Designing a minibinder for an arginine-rich site on a precorrin-2 dehydrogenase family protein

An arginine-rich surface poses an awkward chemical problem. Each arginine offers a positive charge and a long, partly nonpolar stem, and a binder must pay for any water it strips from those charges. The surface here was a largely helical site on a precorrin-2 dehydrogenase/sirohydrochlorin ferrochelatase family protein from Micrococcales, and the binder was a three-helix protein of 64 residues. All structures and binding changes described here were computed by a model, not observed in experiments.

Target sequence: MTTMLGVSLAGRDVLLVGGGSVTARRLRRFLADGAACRIVAPEVSAPVRELIARHGLAWTPRAVRRSDLEEAWLVHTATGDPAVDGAVAAWCDAAHVFCVNTSTATHGSARLAAETRADDVIVGVVSDAGADPRRSARVRDAVAGLLHEGRLPLRRRRAA

Starting binder: MSEKEEDMRLFVRDAFLEYAEKNGIDAKEKLDEFTDLTMEHLDEGNDNAMEKFVNKKAEEFLRR

Predicted starting complex, target first:
Amino acid sequence: MTTMLGVSLAGRDVLLVGGGSVTARRLRRFLADGAACRIVAPEVSAPVRELIARHGLAWTPRAVRRSDLEEAWLVHTATGDPAVDGAVAAWCDAAHVFCVNTSTATHGSARLAAETRADDVIVGVVSDAGADPRRSARVRDAVAGLLHEGRLPLRRRRAA
Amino acid sequence: MSEKEEDMRLFVRDAFLEYAEKNGIDAKEKLDEFTDLTMEHLDEGNDNAMEKFVNKKAEEFLRR
Repeated sequence: MTTMLGVSLAGRDVLLVGGGSVTARRLRRFLADGAACRIVAPEVSAPVRELIARHGLAWTPRAVRRSDLEEAWLVHTATGDPAVDGAVAAWCDAAHVFCVNTSTATHGSARLAAETRADDVIVGVVSDAGADPRRSARVRDAVAGLLHEGRLPLRRRRAA
Repeated sequence: MSEKEEDMRLFVRDAFLEYAEKNGIDAKEKLDEFTDLTMEHLDEGNDNAMEKFVNKKAEEFLRR
């Protein structure tokens, strides 16, 4: 069973474990949201290196250790090794830190929604039980189509 | 070009360049052609599954 939240990551410490194209994709999203990102991976791909240089990110060039989770509000793990990703997820559970585990959705405590944005509205799709990211992406695309065509009621957010 | 299409194209480019780097191949001149061909068949879904799909396509494309 899943509870959906809108979370503010601006200025908050987000640890990314792994340095490949999956990390690059999610790192771009977190940086756009203003997160204070740092990376732990023995090696990083060229796209991740470019993001590190552009944003002045901390990169620790080694395998992840349990102590690397200290101070993190969120951990995203995508090492290409399910055993490592699973260990990170288990460490996060013990430390009460939310973890996105890209190797096995059932071993992480958080999942990224398939999302679309229009003006100041975010629409996210996530499975309530289990994981079905292809269905989530397809549902999100249908909603995005309606938003793009102006078929949904979008208007400026009311002052609170 | 939609935000989804732009995001997926960046992912395909990143995964292709990563594959090429790991295999010691200079593939920058082929990046646009590869991306266009791969986008025709890529379905958004699990990140790891998409990466595997792109790697398979990169292997096939660079073998030629």

The starting binder presented its first and third helices to the target, along with the loop preceding the third. It served as the initial working design, meaning the best so far, on which each new design was built and against which it was judged.

The first design was M8L+T35V. The binder's Met8, in helix 1, only grazed the target's Arg25, and Thr35, in helix 2, had no lasting contact with the target. The modelled interface improved, and both edits were kept. Leu8 still just grazed Arg25 and Val35 remained uninvolved, so the contacts did not explain the gain.

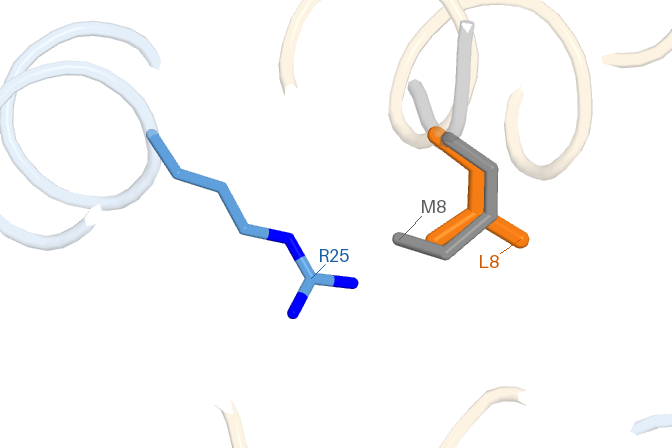
M8L beside the target's Arg25, with the old side chain in gray, the new one in orange and target residues in blue. Throughout, dashed lines are the polar contacts of just the one model drawn; a bond that most other predictions lack is treated as absent in the text.

R13W+E18L changed helix 1. Arg13 had no regular partner on the target, whereas Glu18 hydrogen-bonded to the backbone of the target's Ser21 and lay against its Ser45. The pair was predicted to impair binding severely. The model could no longer place the binder with confidence. Leucine cannot accept a hydrogen bond, which may have mattered, though the bulky tryptophan could also have contributed.

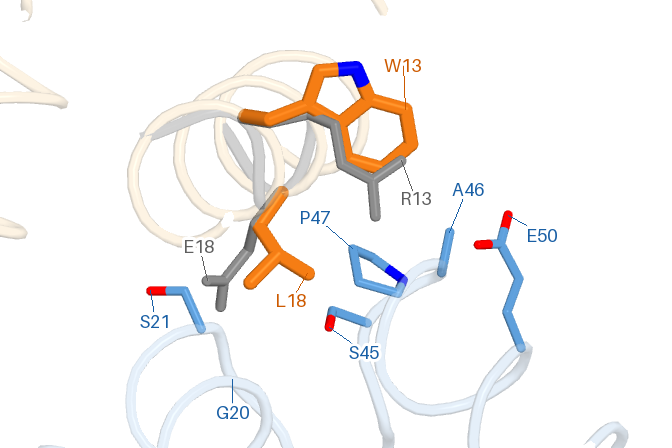
R13W+E18L laid onto the earlier pose, near the target's Gly20, Ser21, Ser45 and Pro47.

D14F+D47V replaced two aspartates. Asp14, in helix 1, formed a salt bridge with the target's Arg28 and rested on its Ser21 and Pro47. Asp47, in helix 3, bridged the target's Arg25 and Arg26 and leaned on Val22. By the model, this design was far less likely to bind. No reliable pose emerged, plausibly because nonpolar side chains left those arginines short of countercharge.

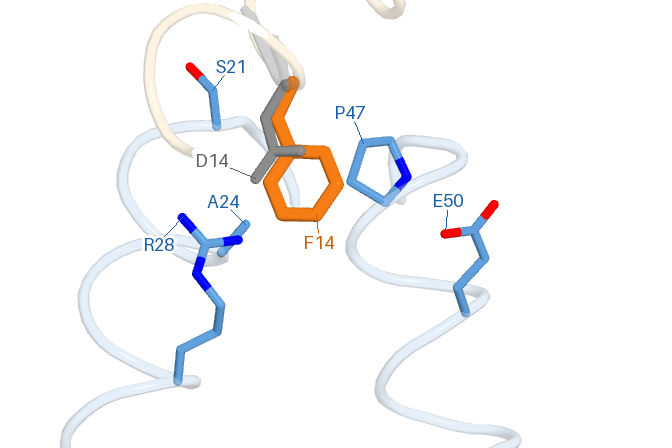
D14F laid onto the earlier pose, among the target's Ser21, Ala24, Arg28 and Pro47.

Next came E21W+E44D. Glu21, in helix 1, brushed the target's Ser45 and Ala46. Glu44, in the loop, made salt bridges to the target's Arg25 and Arg140 and packed against Ala137, close to the like charge of Asp141. The modelled interface deteriorated sharply. Trp21 found no steady partner, while Asp44 kept both salt bridges but no longer packed against Ala137, and the binder's Asp14 came away from the target's Ser21. Poorer packing may have played a part, but these changes seemed small for so large a loss.

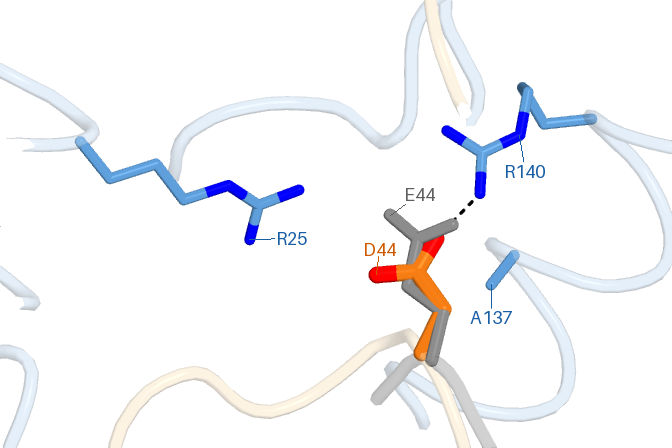
E44D with the target's Arg25, Ala137 and Arg140.

E18R+D47Q altered the glutamate at the target's Ser21 backbone and the aspartate between its Arg25 and Arg26. A large loss of binding was predicted, and the binder's placement became uncertain. Glutamine can hydrogen-bond but has no charge, and Arg18 brought positive charge toward an already positive site, so either could have been responsible.

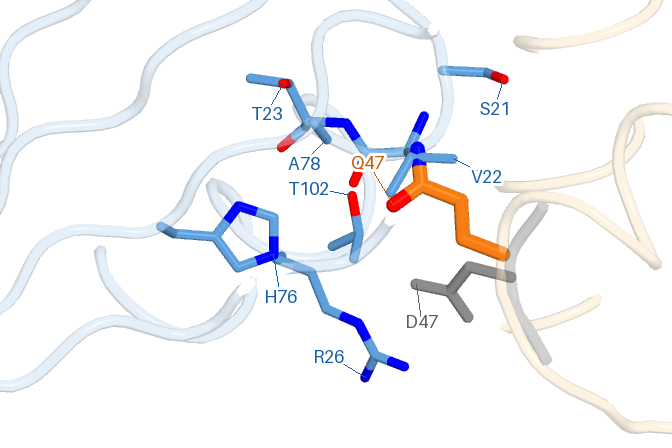
D47Q laid onto the earlier pose, near the target's Ser21, Val22, Arg26 and Thr102.

D14F+E44D combined edits to the binder's partner for the target's Arg28 and its link between Arg25 and Arg140. This design was much less likely to bind, by the model, and had no dependable pose. Asp44 had permitted a pose alongside Trp21, so suspicion fell more on Phe14, without proof.

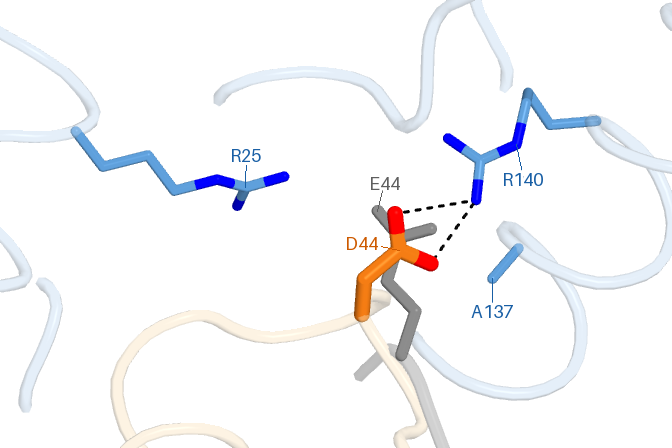
E44D shown with the target's Arg25, Ala137 and Arg140.

In E18K+E51D, both original glutamates hydrogen-bonded to the target's Ser21, Glu18 from helix 1 and Glu51 from helix 3. The edits were predicted to impair binding greatly. The model settled on no convincing arrangement. Lysine donates hydrogen bonds where glutamate accepts them, and aspartate has a shorter reach, so Ser21 may have lost support from both helices.

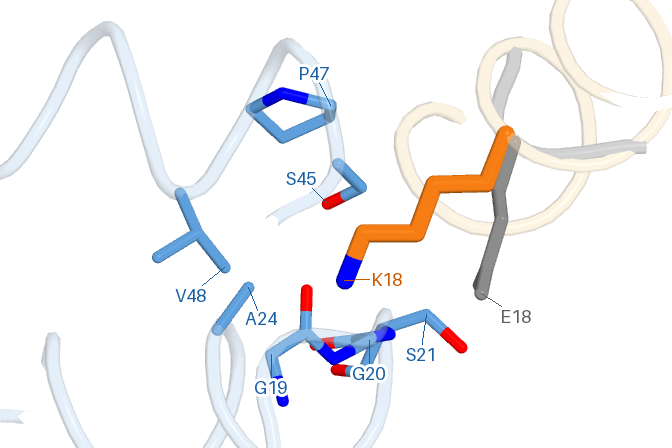
E18K laid onto the earlier pose, near the target's Gly20, Ser21, Ser45 and Pro47.

D14W+E18S changed residues one helical turn apart, which between them engaged the target's Arg28, Pro47, Ser21 and Ser45. The modelled interface deteriorated drastically, leaving no trustworthy pose. Tryptophan could not replace the salt bridge, and serine, though polar, was probably too short to stand in for glutamate.

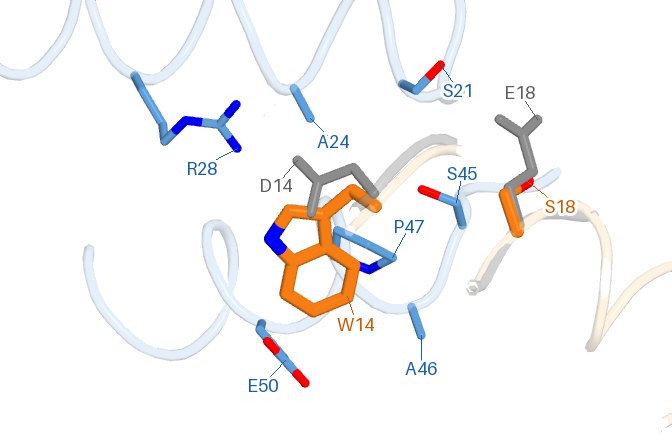
D14W+E18S laid onto the earlier pose, near the target's Ser21, Arg28, Ser45 and Pro47.

L37E+N46S involved Leu37, in helix 2 and without steady target contact, and Asn46, a loop residue that lightly touched the target's Thr102 and Pro133. The result was more likely to bind, by the model, and became the working design. Ser46 now nestled against Pro133. Elsewhere, the binder's Glu18 recovered packing on the target's Gly20 and a further hydrogen bond to Ser21, both seen in the starting complex. A smaller loop residue may have allowed closer seating. Glu37 made no lasting contact, but its negative charge might have helped from a distance.

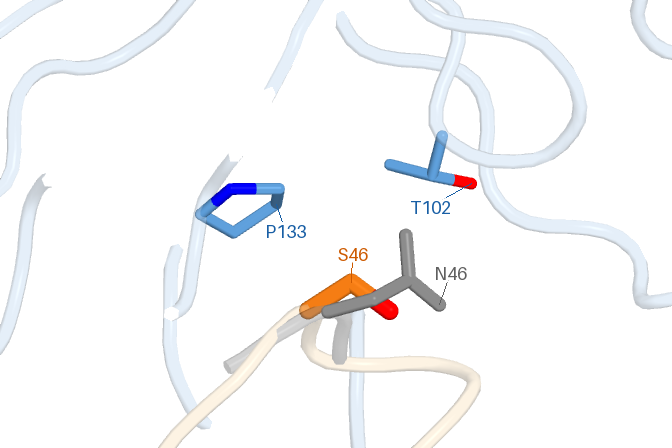
N46S with the target's Thr102 and Pro133.

F11Y+M50D followed. Phe11, in helix 1, lay against the target's Ser21, Val22 and Arg25, while Met50, in helix 3, only skimmed Arg25. The prediction was for heavily impaired binding, with no well-defined pose. The added hydroxyl may not have fitted in a snug spot, or an aspartate in place of methionine may have disturbed the binder's own packing. Extra negative charge was evidently no guarantee of improvement.

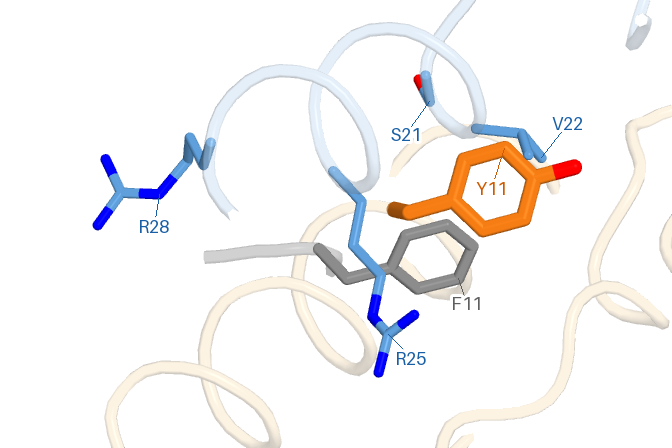
F11Y among the target's Ser21, Val22, Arg25 and Arg28.

E3Y+D47L replaced Glu3, near the start of helix 1 and paired with the target's Arg29, together with the aspartate serving Arg25 and Arg26. The model rated this design far less likely to bind and could not dock it reliably. Both edits removed carboxylates from arginines, the likeliest explanation, although their shares could not be separated.

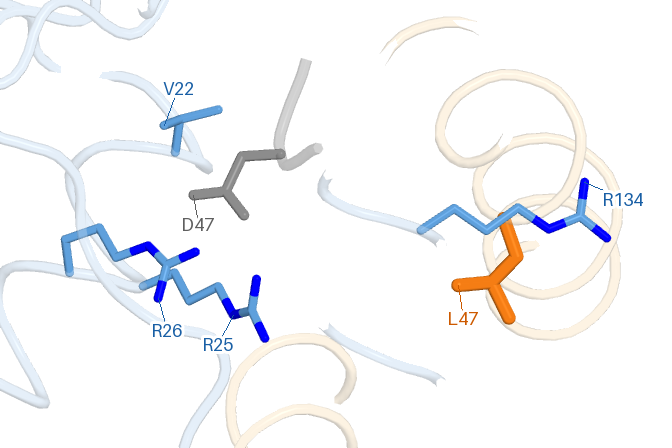
D47L laid onto the earlier pose, near the target's Val22, Arg25, Arg26 and Arg134.

In L10A+E44D, the original Leu10 of helix 1 rested against the target's Arg28, and Glu44 spanned Arg25 and Arg140. The modelled interface deteriorated. Ala10 scarcely reached Arg28, and Asp44 held on to Arg140 and Ala137 but lost Arg25. Aspartate at 44 had now given up a different contact in each of its two defined poses, suggesting that it was too short to satisfy all the partners at once. The lost leucine packing may have added to the cost.

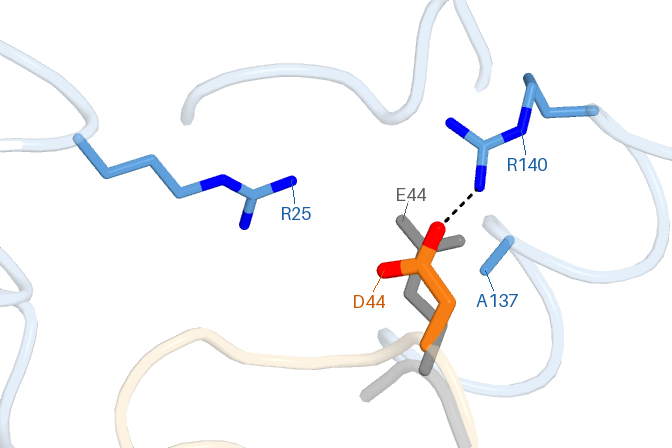
E44D beside the target's Arg25, Ala137 and Arg140.

L17I+E60A changed Leu17, in helix 1 and at the fringe of the target's Pro47, and Glu60, in helix 3 with no persistent target contact. The pair was predicted to improve binding and was carried into the working design. Ile17 packed properly against Pro47, perhaps because branching nearer the backbone put nonpolar surface where the ring could meet it. Ala60 remained out of contact, though alanine's preference for helices may have contributed.

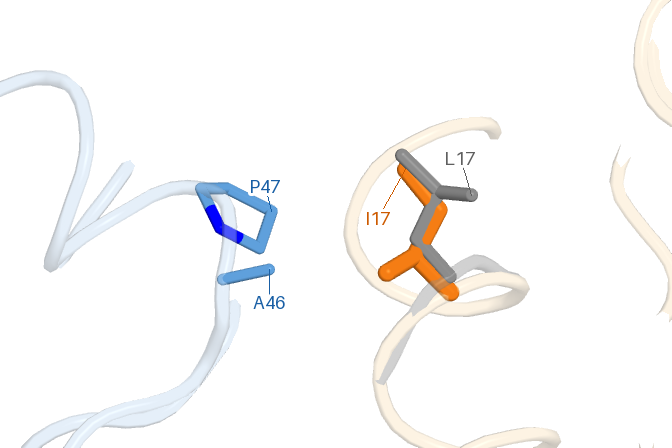
L17I with the target's Ala46 and Pro47.

L8W+D14E enlarged both the leucine grazing the target's Arg25 and the aspartate paired with its Arg28. By the model, binding became much less likely, and no clear pose survived. Glu14 preserved the charge, so either its extra length fitted poorly or Trp8 was too large for its surroundings.

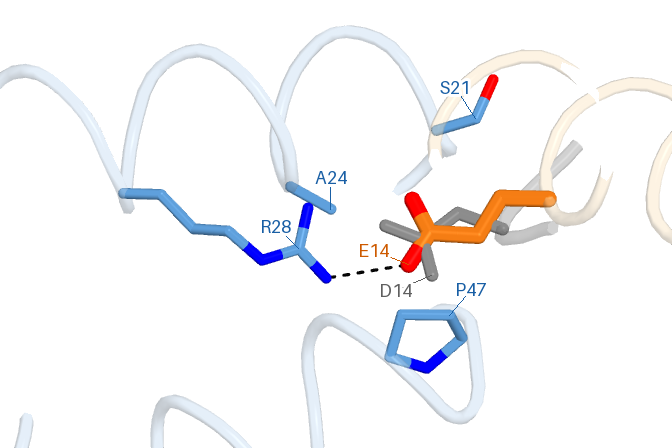
D14E among the target's Ser21, Ala24, Arg28 and Pro47.

E21G+E44H replaced Glu21, which by then hydrogen-bonded to the backbone of the target's Ala46, and the Glu44 that bridged Arg25 and Arg140. These edits were predicted to impair binding. Gly21 had no stable contact, and His44 only brushed the target's Arg134, Ala137, Arg140 and Asp141. The binder's neighbouring Asp43 also lost its salt bridge to the target's Arg138. The loop's charge pairing seemed to have loosened, and glycine may also have weakened helix 1.

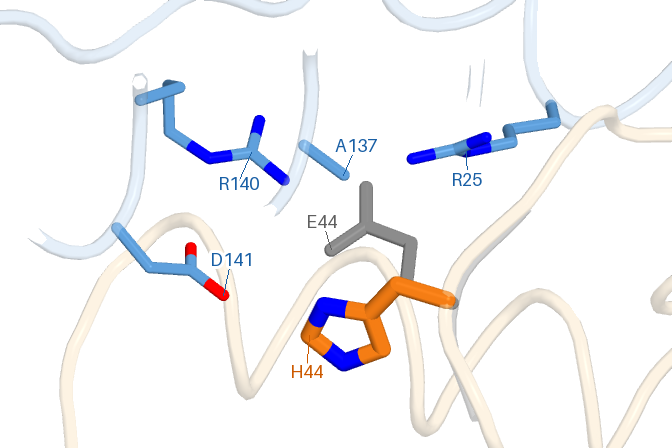
E44H with the target's Arg25, Ala137, Arg140 and Asp141.

K4H+D47M concerned Lys4, in helix 1, which paired with the target's Asp141 but sat near its like-charged Arg140, and Asp47, the partner of Arg25 and Arg26. The modelled interface deteriorated. His4 hydrogen-bonded to Arg140 and lay against it, giving up the Asp141 salt bridge. Met47 packed against Val22, Arg25 and Arg26, so a flexible nonpolar side chain could be accommodated there, but the new contacts apparently did not repay the lost charge pairs.

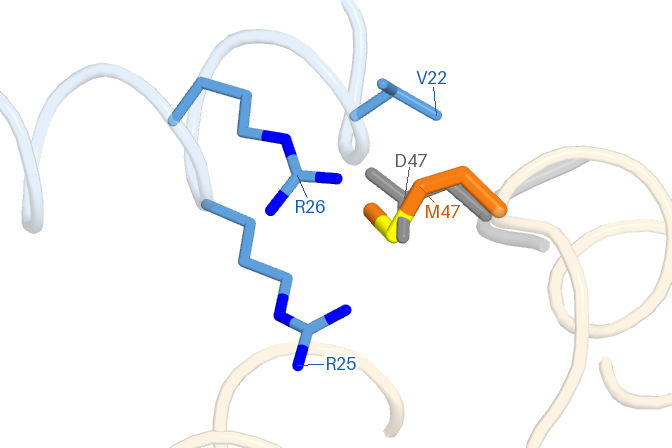
D47M with the target's Val22, Arg25 and Arg26.

The best design overall was the one produced by L17I+E60A, which also carried M8L+T35V and L37E+N46S. It had a confidently modelled interface and was predicted to bind far better than the starting binder.

Final binder: MSEKEEDLRLFVRDAFIEYAEKNGIDAKEKLDEFVDETMEHLDEGSDNAMEKFVNKKAEAFLRR

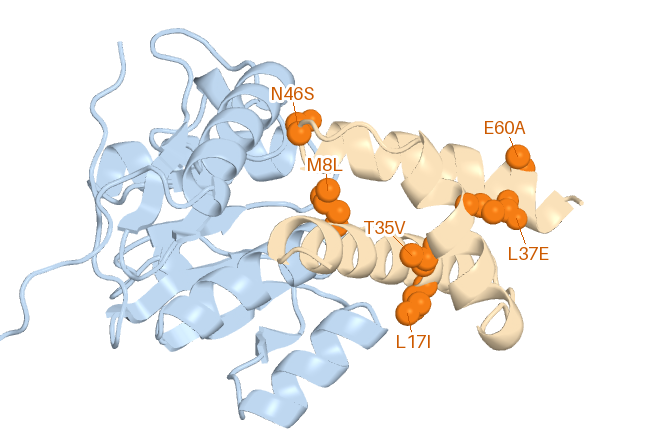
The whole final complex, with the target in pale blue, the binder in pale orange and side chains that differ from the start as orange spheres.

Because every edit came paired, the lessons for single positions remain inferences. The predictions favored a binder that met the target's arginines with well-placed carboxylates: Asp7 at Arg25, Asp14 at Arg28, Asp47 at Arg25 and Arg26, Glu44 at Arg25 and Arg140, and Asp43 at Arg134 and Arg138. The binder's Glu18 and Glu51 supplied hydrogen bonds to the target's Ser21, Glu21 and Asn48 reached the backbone of its Ala46 and Thr102, and Lys4 answered its Asp141. Among these polar contacts, the favored packing came from the binder's Phe11 against Ser21, Val22 and Arg25, Leu10 against Arg28, Ile17 against Pro47 and the small Ser46 against Pro133.

The predictions argued against neutralizing the acids at binder positions 14, 18, 44 and 47, putting positive charge at 18, or introducing large aromatics along helix 1. Even swaps between aspartate and glutamate appeared only in designs that lost ground. The predicted gains came with the central salt bridges left intact and modest edits made at the rim and away from the interface.